Engineer: The target is the ArnR1-like winged helix-turn-helix domain-containing protein from Paenibacillus.

Target sequence: MEYRGVSPGEKEDNYDDVLYSERTLSFLRSKLDDFAIAIFLKIVKENKDHRGFVKTRLEDYRSKRFYIDHAILILDAQGFIASNKDGTMNPYFLTDRGRQLLNLVINERNEQKKQALKRSDQ

Starting minibinder: SSSSSSLSSSEVREMKRMLASLREQFEEIADRFEKEGSPDAIKLAKRAKRMFLRFASDIEDEMDQ

Predicted complex (target, then binder):
């Protein structure tokens, strides 16, 4: 008998267990430019090191503040990342939908490498 | 252009153009979520709209400083 099932995966009043259909994921991807994908991948990298991504720790945050804030806003609103509600730093983490986006980006990059390899063989 | 504040005239114009483009993108995103029709997608649409409006208000306040 488990104690209430208060498991680490319990998600109150949120949508972290929602996954996007292929059509919705593709549509949302089309709204993300290369800069937004670059910011997304920095968040992935921090999360792999078990840390939240904090935008003000970027060396170029001051000079590119509005572009970085824009990228984070869209990624958050699209449901790919989320921040902790506690604290003044607002660290960001991937959601399950963010893992869907990561897989899509990995596939895109693998296709690009495959195309480049074909050209070098010709 | 003369600048005695934190933002130049060209920076304000660029920020306004960015906000207009962002507004259109958020409307399309919200419409897409509403067309998906699941209860969670509809919640995401409402959240996206509210987040944009708050962001836009904060940016407009900064441009007016």

Analyst: All structures and binding outcomes here are computer predictions, not measurements.

Engineer: The first mutant has E28L in binder helix 1 and I59V in helix 2. What happens?

Analyst: The starting design has no reliable placement, so neither original residue has assignable contacts. The mutant ranks lower. It also lacks a dependable pose, leaving the drop unexplained.

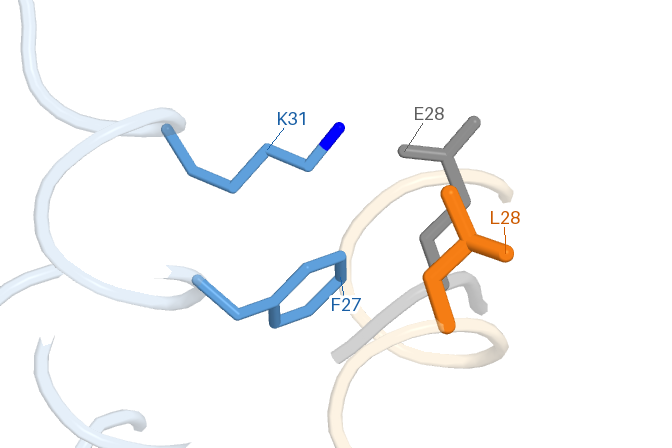
E28L near target Phe27 and Lys31, with the old side chain gray, the new one orange and target residues blue. Throughout, dashed lines are the polar contacts of just the one model drawn; only those that persist from model to model count as bonds in the text.

Engineer: What about I29M and R32F, in helix 1 of that same starting design?

Analyst: This mutant ranks far higher and becomes the parent sequence. Met29 lies against target Leu28, Ala77 and Gln78, and Phe32 against target Arg23, Thr24 and Phe27. Together they probably anchor the helix through nonpolar packing, with one less positive charge near target Arg23.

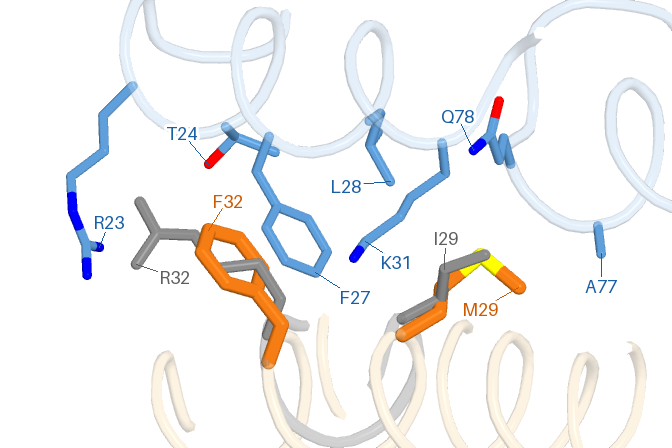
I29M and R32F with target Arg23, Thr24, Phe27, Leu28, Ala77 and Gln78.

Engineer: Binder Met18 touches target Phe66 and Tyr67, while binder Glu36 forms a salt bridge with target Arg23. How do M18R and E36K fare?

Analyst: They are predicted to destabilize the complex greatly. Arg18 contacts target Tyr67 and hydrogen-bonds to His70, but Lys36 only grazes target Thr24. Reversing the charge that paired with Arg23 is a plausible cause, though Arg18 may contribute.

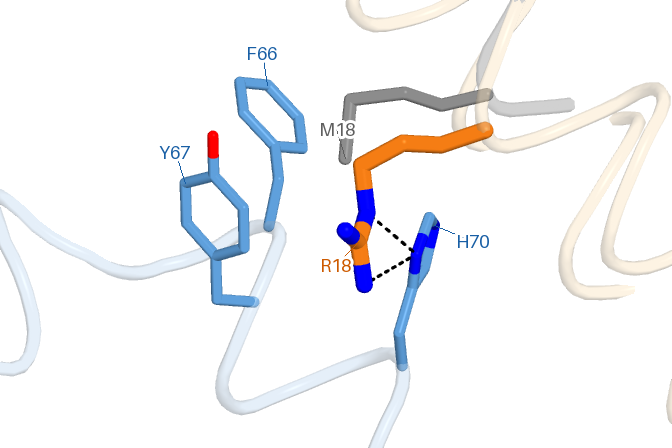
M18R with target Phe66, Tyr67 and His70.

Engineer: Binder Gln25 brushes target Lys31, His70 and Ile74, and binder Leu44, in helix 2, rests on target Tyr20. And with Q25A and L44A?

Analyst: The mutant ranks much lower. Neither alanine keeps a consistent contact, and binder Asp40 loses its salt bridge to target Arg97. Methyl groups are probably too short to reach the target.

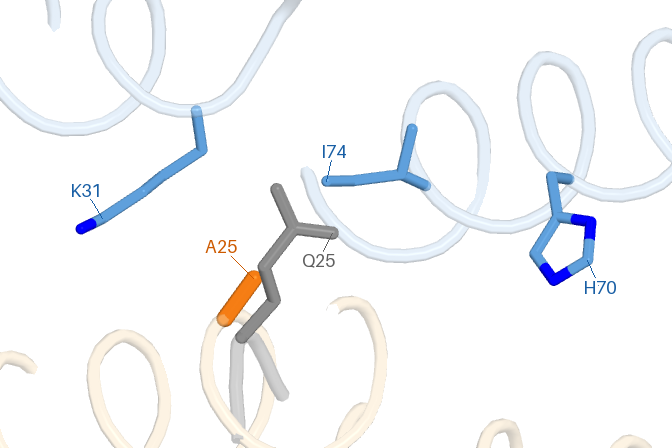
Q25A with target Lys31, His70 and Ile74.

Engineer: In binder helix 2, Met51 covers target Leu73, Asp76 and Ala77, and Phe55 covers target Phe66, Asp69 and Leu73. What do M51E and F55H do?

Analyst: The predicted result is a far less stable complex. His55 keeps target Leu73 and hydrogen-bonds to Asp76, but Glu51 brings its negative charge close to that same aspartate. Repulsion and reduced nonpolar coverage could both matter.

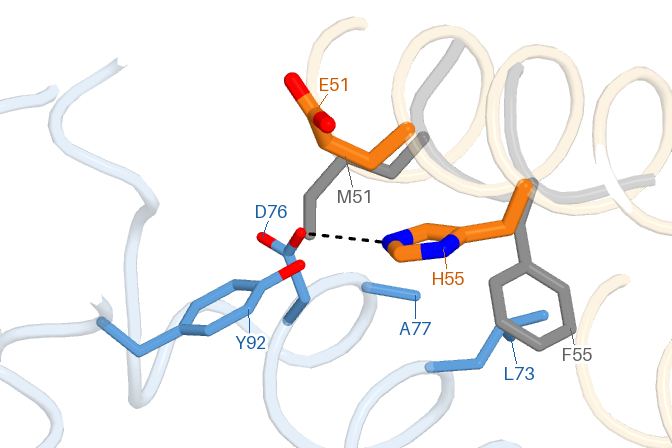
F55H and M51E with target Leu73, Asp76, Ala77 and Tyr92, the old binder overlaid on the new pose.

Engineer: Suppose F32Y and F55E replace the binder's rings on the target's Phe27 and Leu73 patches?

Analyst: That mutant ranks far lower. Tyr32 retains target Thr24 and Phe27 and hydrogen-bonds to Arg23, while Glu55 keeps only target Leu73. A carboxylate likely suits that leucine poorly, but the tyrosine's share is unknown.

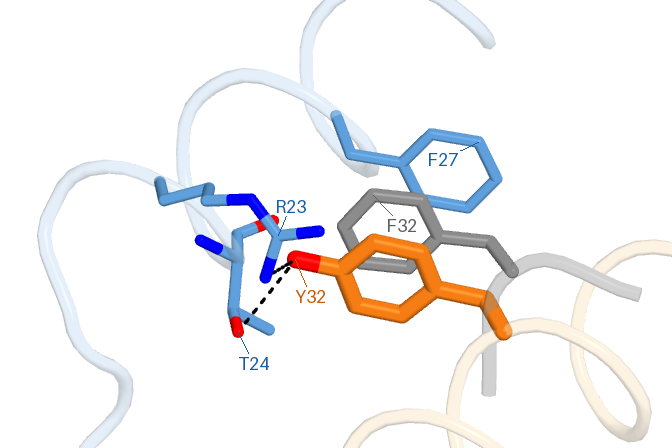
F32Y with target Arg23, Thr24 and Phe27.

Engineer: Binder Phe33 sits on target Leu28, and binder Lys43 has no lasting contact. What comes of F33W and K43R?

Analyst: The pair is predicted to stabilize the complex and is carried forward. Trp33 stays on target Leu28, Arg43 reaches target Tyr15, and binder Gln25 gains a hydrogen bond to target His70. The larger ring and longer side chain may both extend the interface.

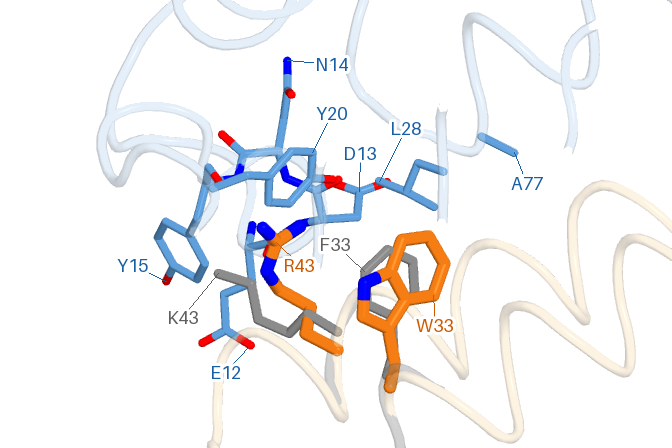
F33W and K43R with target Asn14, Tyr15, Tyr20, Leu28 and Ala77.

Engineer: Binder Phe32 still meets target Arg23, Thr24 and Phe27, and binder Leu44 meets target Tyr20. How about F32H and L44H?

Analyst: They rank well below the parent sequence, a large drop. His32 touches target Phe27 and hydrogen-bonds to Thr24, while His44 trades target Tyr20 for a hydrogen bond to Arg97. The polar contacts apparently fail to repay the lost nonpolar packing.

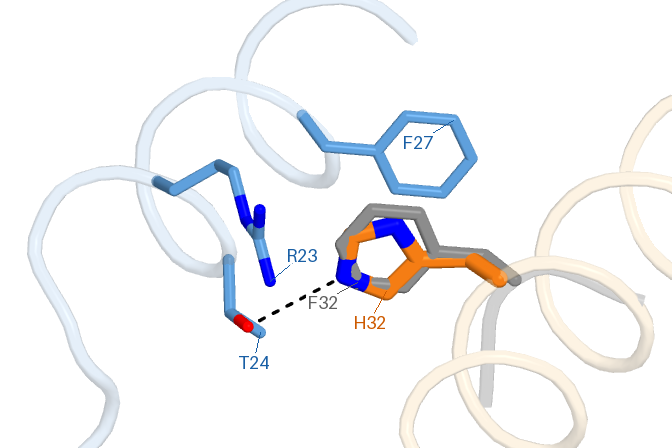
F32H with target Arg23, Thr24 and Phe27.

Engineer: Binder Met29 now contacts target Phe27, Leu28, Ile74 and Gln78. What if M29I accompanies L44M, at the Tyr20 contact?

Analyst: The ranking is essentially unchanged, and the parent sequence stays. Ile29 keeps those partners except Phe27, and Met44 skims target Tyr20 and nearby residues. Both sites seem to tolerate another sizable aliphatic side chain. That hints that R32F mattered more than I29M earlier, without isolating it.

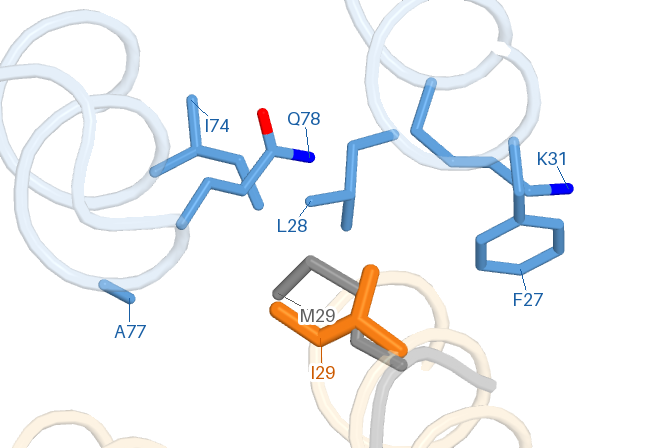
M29I with target Phe27, Leu28, Ile74 and Gln78.

Engineer: And R43H with M51F, where binder Arg43 touches target Tyr15 and binder Met51 spans target Leu73, Asp76 and Ala77?

Analyst: This mutant ranks much lower. Its placement becomes unreliable, so contacts cannot explain why. A rigid ring may fit less easily than flexible methionine, but that is speculation.

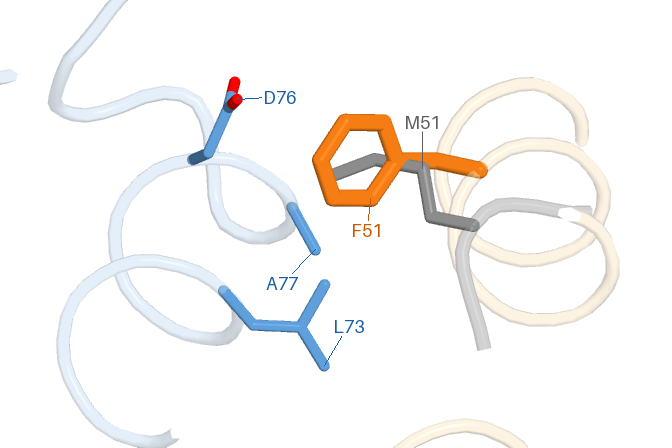
M51F with target Leu73, Asp76 and Ala77.

Engineer: Binder Gln25 hydrogen-bonds to target His70 and touches Ile74, while binder Phe55 lies on target Asp69 and Leu73. What follows from Q25I and F55Y?

Analyst: A more stable complex is predicted, making this the parent sequence. Ile25 nestles against target Lys31 and Ile74. Tyr55 contacts target Leu73 and His70, and now supplies the hydrogen bond to that histidine. The pair seems to add nonpolar packing while keeping a polar partner for His70.

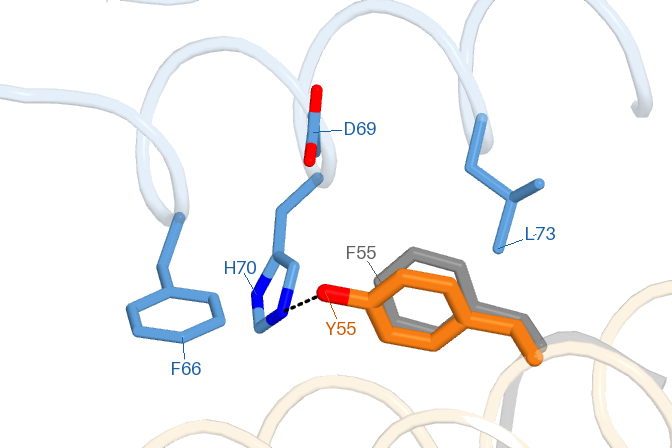
F55Y with target Phe66, Asp69, His70 and Leu73.

Engineer: Binder Met18 touches target Phe66, Tyr67 and His70, and binder Met29 touches target Leu28 and Gln78. Where do M18L and M29R rank?

Analyst: Lower. The binder adopts a different pose, with Leu18 on target Leu28 and Arg29 on target Leu73. Arginine may be unwelcome in the largely nonpolar site that methionine occupied, though the rearrangement obscures the cause.

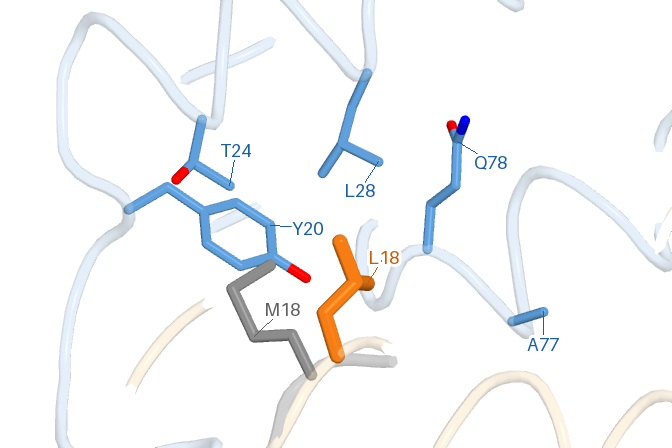
M18L with target Tyr20, Thr24 and Leu28, the old binder overlaid on the new pose.

Engineer: Binder Trp33 contacts target Leu28 and Gln78. Binder Arg47 makes a salt bridge with target Asp76 and hydrogen-bonds to its backbone. What about W33Y and R47Y?

Analyst: They are predicted to destabilize the complex sharply. Tyr33 keeps only target Leu28. Tyr47 touches target Ala77 and hydrogen-bonds to Asp76, but cannot pair with its charge. The smaller ring at 33 and the missing salt bridge are both plausible costs.

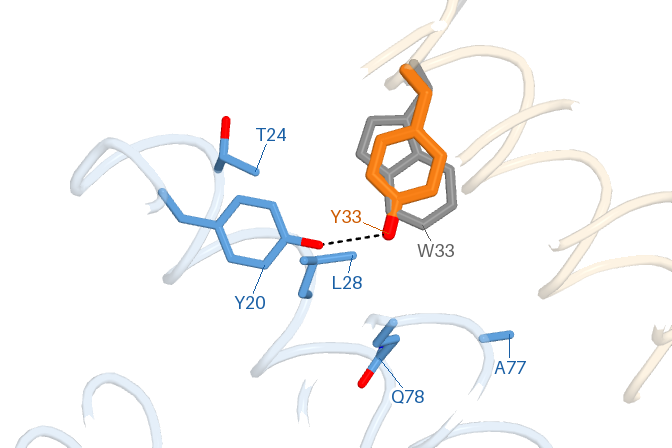
W33Y with target Tyr20, Thr24, Leu28, Ala77 and Gln78.

Engineer: Binder Glu14 hydrogen-bonds to target Tyr67, beside binder Met18 on target Phe66, Tyr67 and His70. How do E14L and M18N compare?

Analyst: The mutant ranks about level, so the parent sequence stands. Leu14 has no persistent partner, and Asn18 only grazes target Tyr67 and His70. This end of helix 1 probably contributes little, which points toward the charge changes in the M18R and E36K mutant.

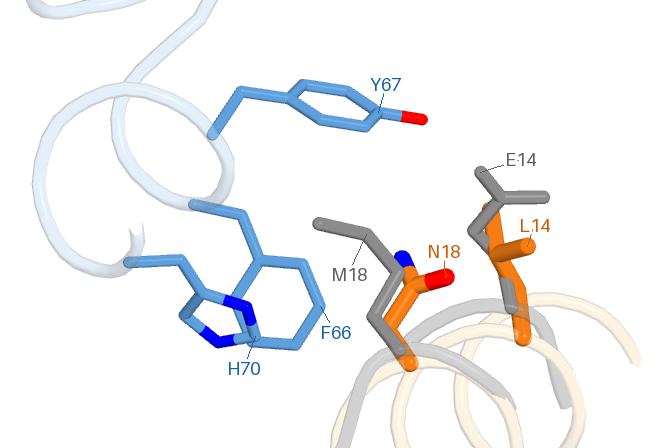
M18N and E14L with target Phe66, Tyr67 and His70.

Engineer: Binder Ile25 rests on target Lys31 and Ile74, while binder Glu36 pairs with target Arg23 and hydrogen-bonds to Thr24. What do I25F and E36R give?

Analyst: A far lower rank. No trustworthy pose remains to explain it. Phenylalanine might crowd its site, and a positive charge at 36 again accompanies a large loss, suggesting repulsion from target Arg23.

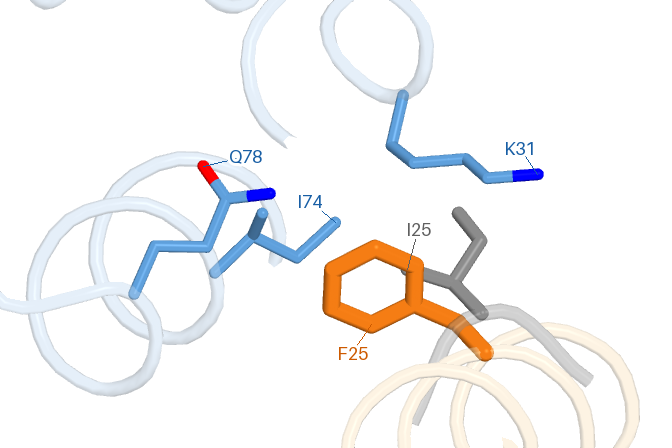
I25F with target Lys31, Ile74 and Gln78.

Engineer: What about M29H and Y55S, given binder Met29 on target Leu28 and Gln78, and binder Tyr55 on target His70 and Leu73?

Analyst: Strong destabilization is predicted. His29 leaves target Leu28 for Phe27 and Lys31 and hydrogen-bonds to Gln78. Ser55 keeps only target Leu73, and binder Phe26 loses target Leu73 and Ile74. Smaller or more polar side chains likely loosen the central packing.

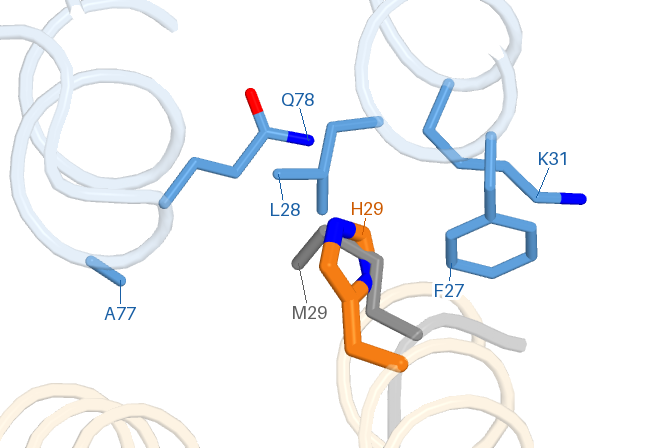
M29H with target Phe27, Leu28, Lys31 and Gln78.

Engineer: Which design ranks highest overall?

Analyst: The one carrying Q25I, I29M, R32F, F33W, K43R and F55Y. It ranks far above the start and has a confidently modelled interface.

Final sequence: SSSSSSLSSSEVREMKRMLASLREIFEEMADFWEKEGSPDAIRLAKRAKRMFLRYASDIEDEMDQ

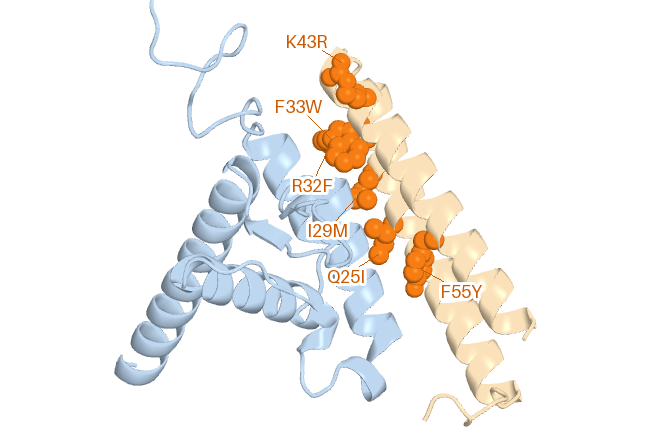
The final complex, with the target pale blue, the binder pale orange and side chains that differ from the start as orange spheres.

Engineer: What does this target want from a binder?

Analyst: Since replacements come in pairs, individual preferences are inferences. The predictions favor a nonpolar helix 1 face, with binder Leu22, Ile25 and Phe26 around target Ile74, Met29 and Trp33 on target Leu28, and Phe32 on target Phe27. In helix 2, they favor flexible Met51 and aromatic Tyr55 over target Leu73, with the tyrosine hydrogen-bonding to His70, and leucine or methionine at 44 near target Tyr20.

Around that core they favor complementary charges: binder Glu36 with target Arg23, binder Asp40 with target Arg97, and binder Arg47 with target Asp76. Binder positions 14 and 18 look more forgiving. The predictions argue against positive charge at binder position 36, negative charge at 51 or 55, alanine at 25 or 44, and giving up nonpolar packing at 29, 32, 44 or 55 for a hydrogen bond.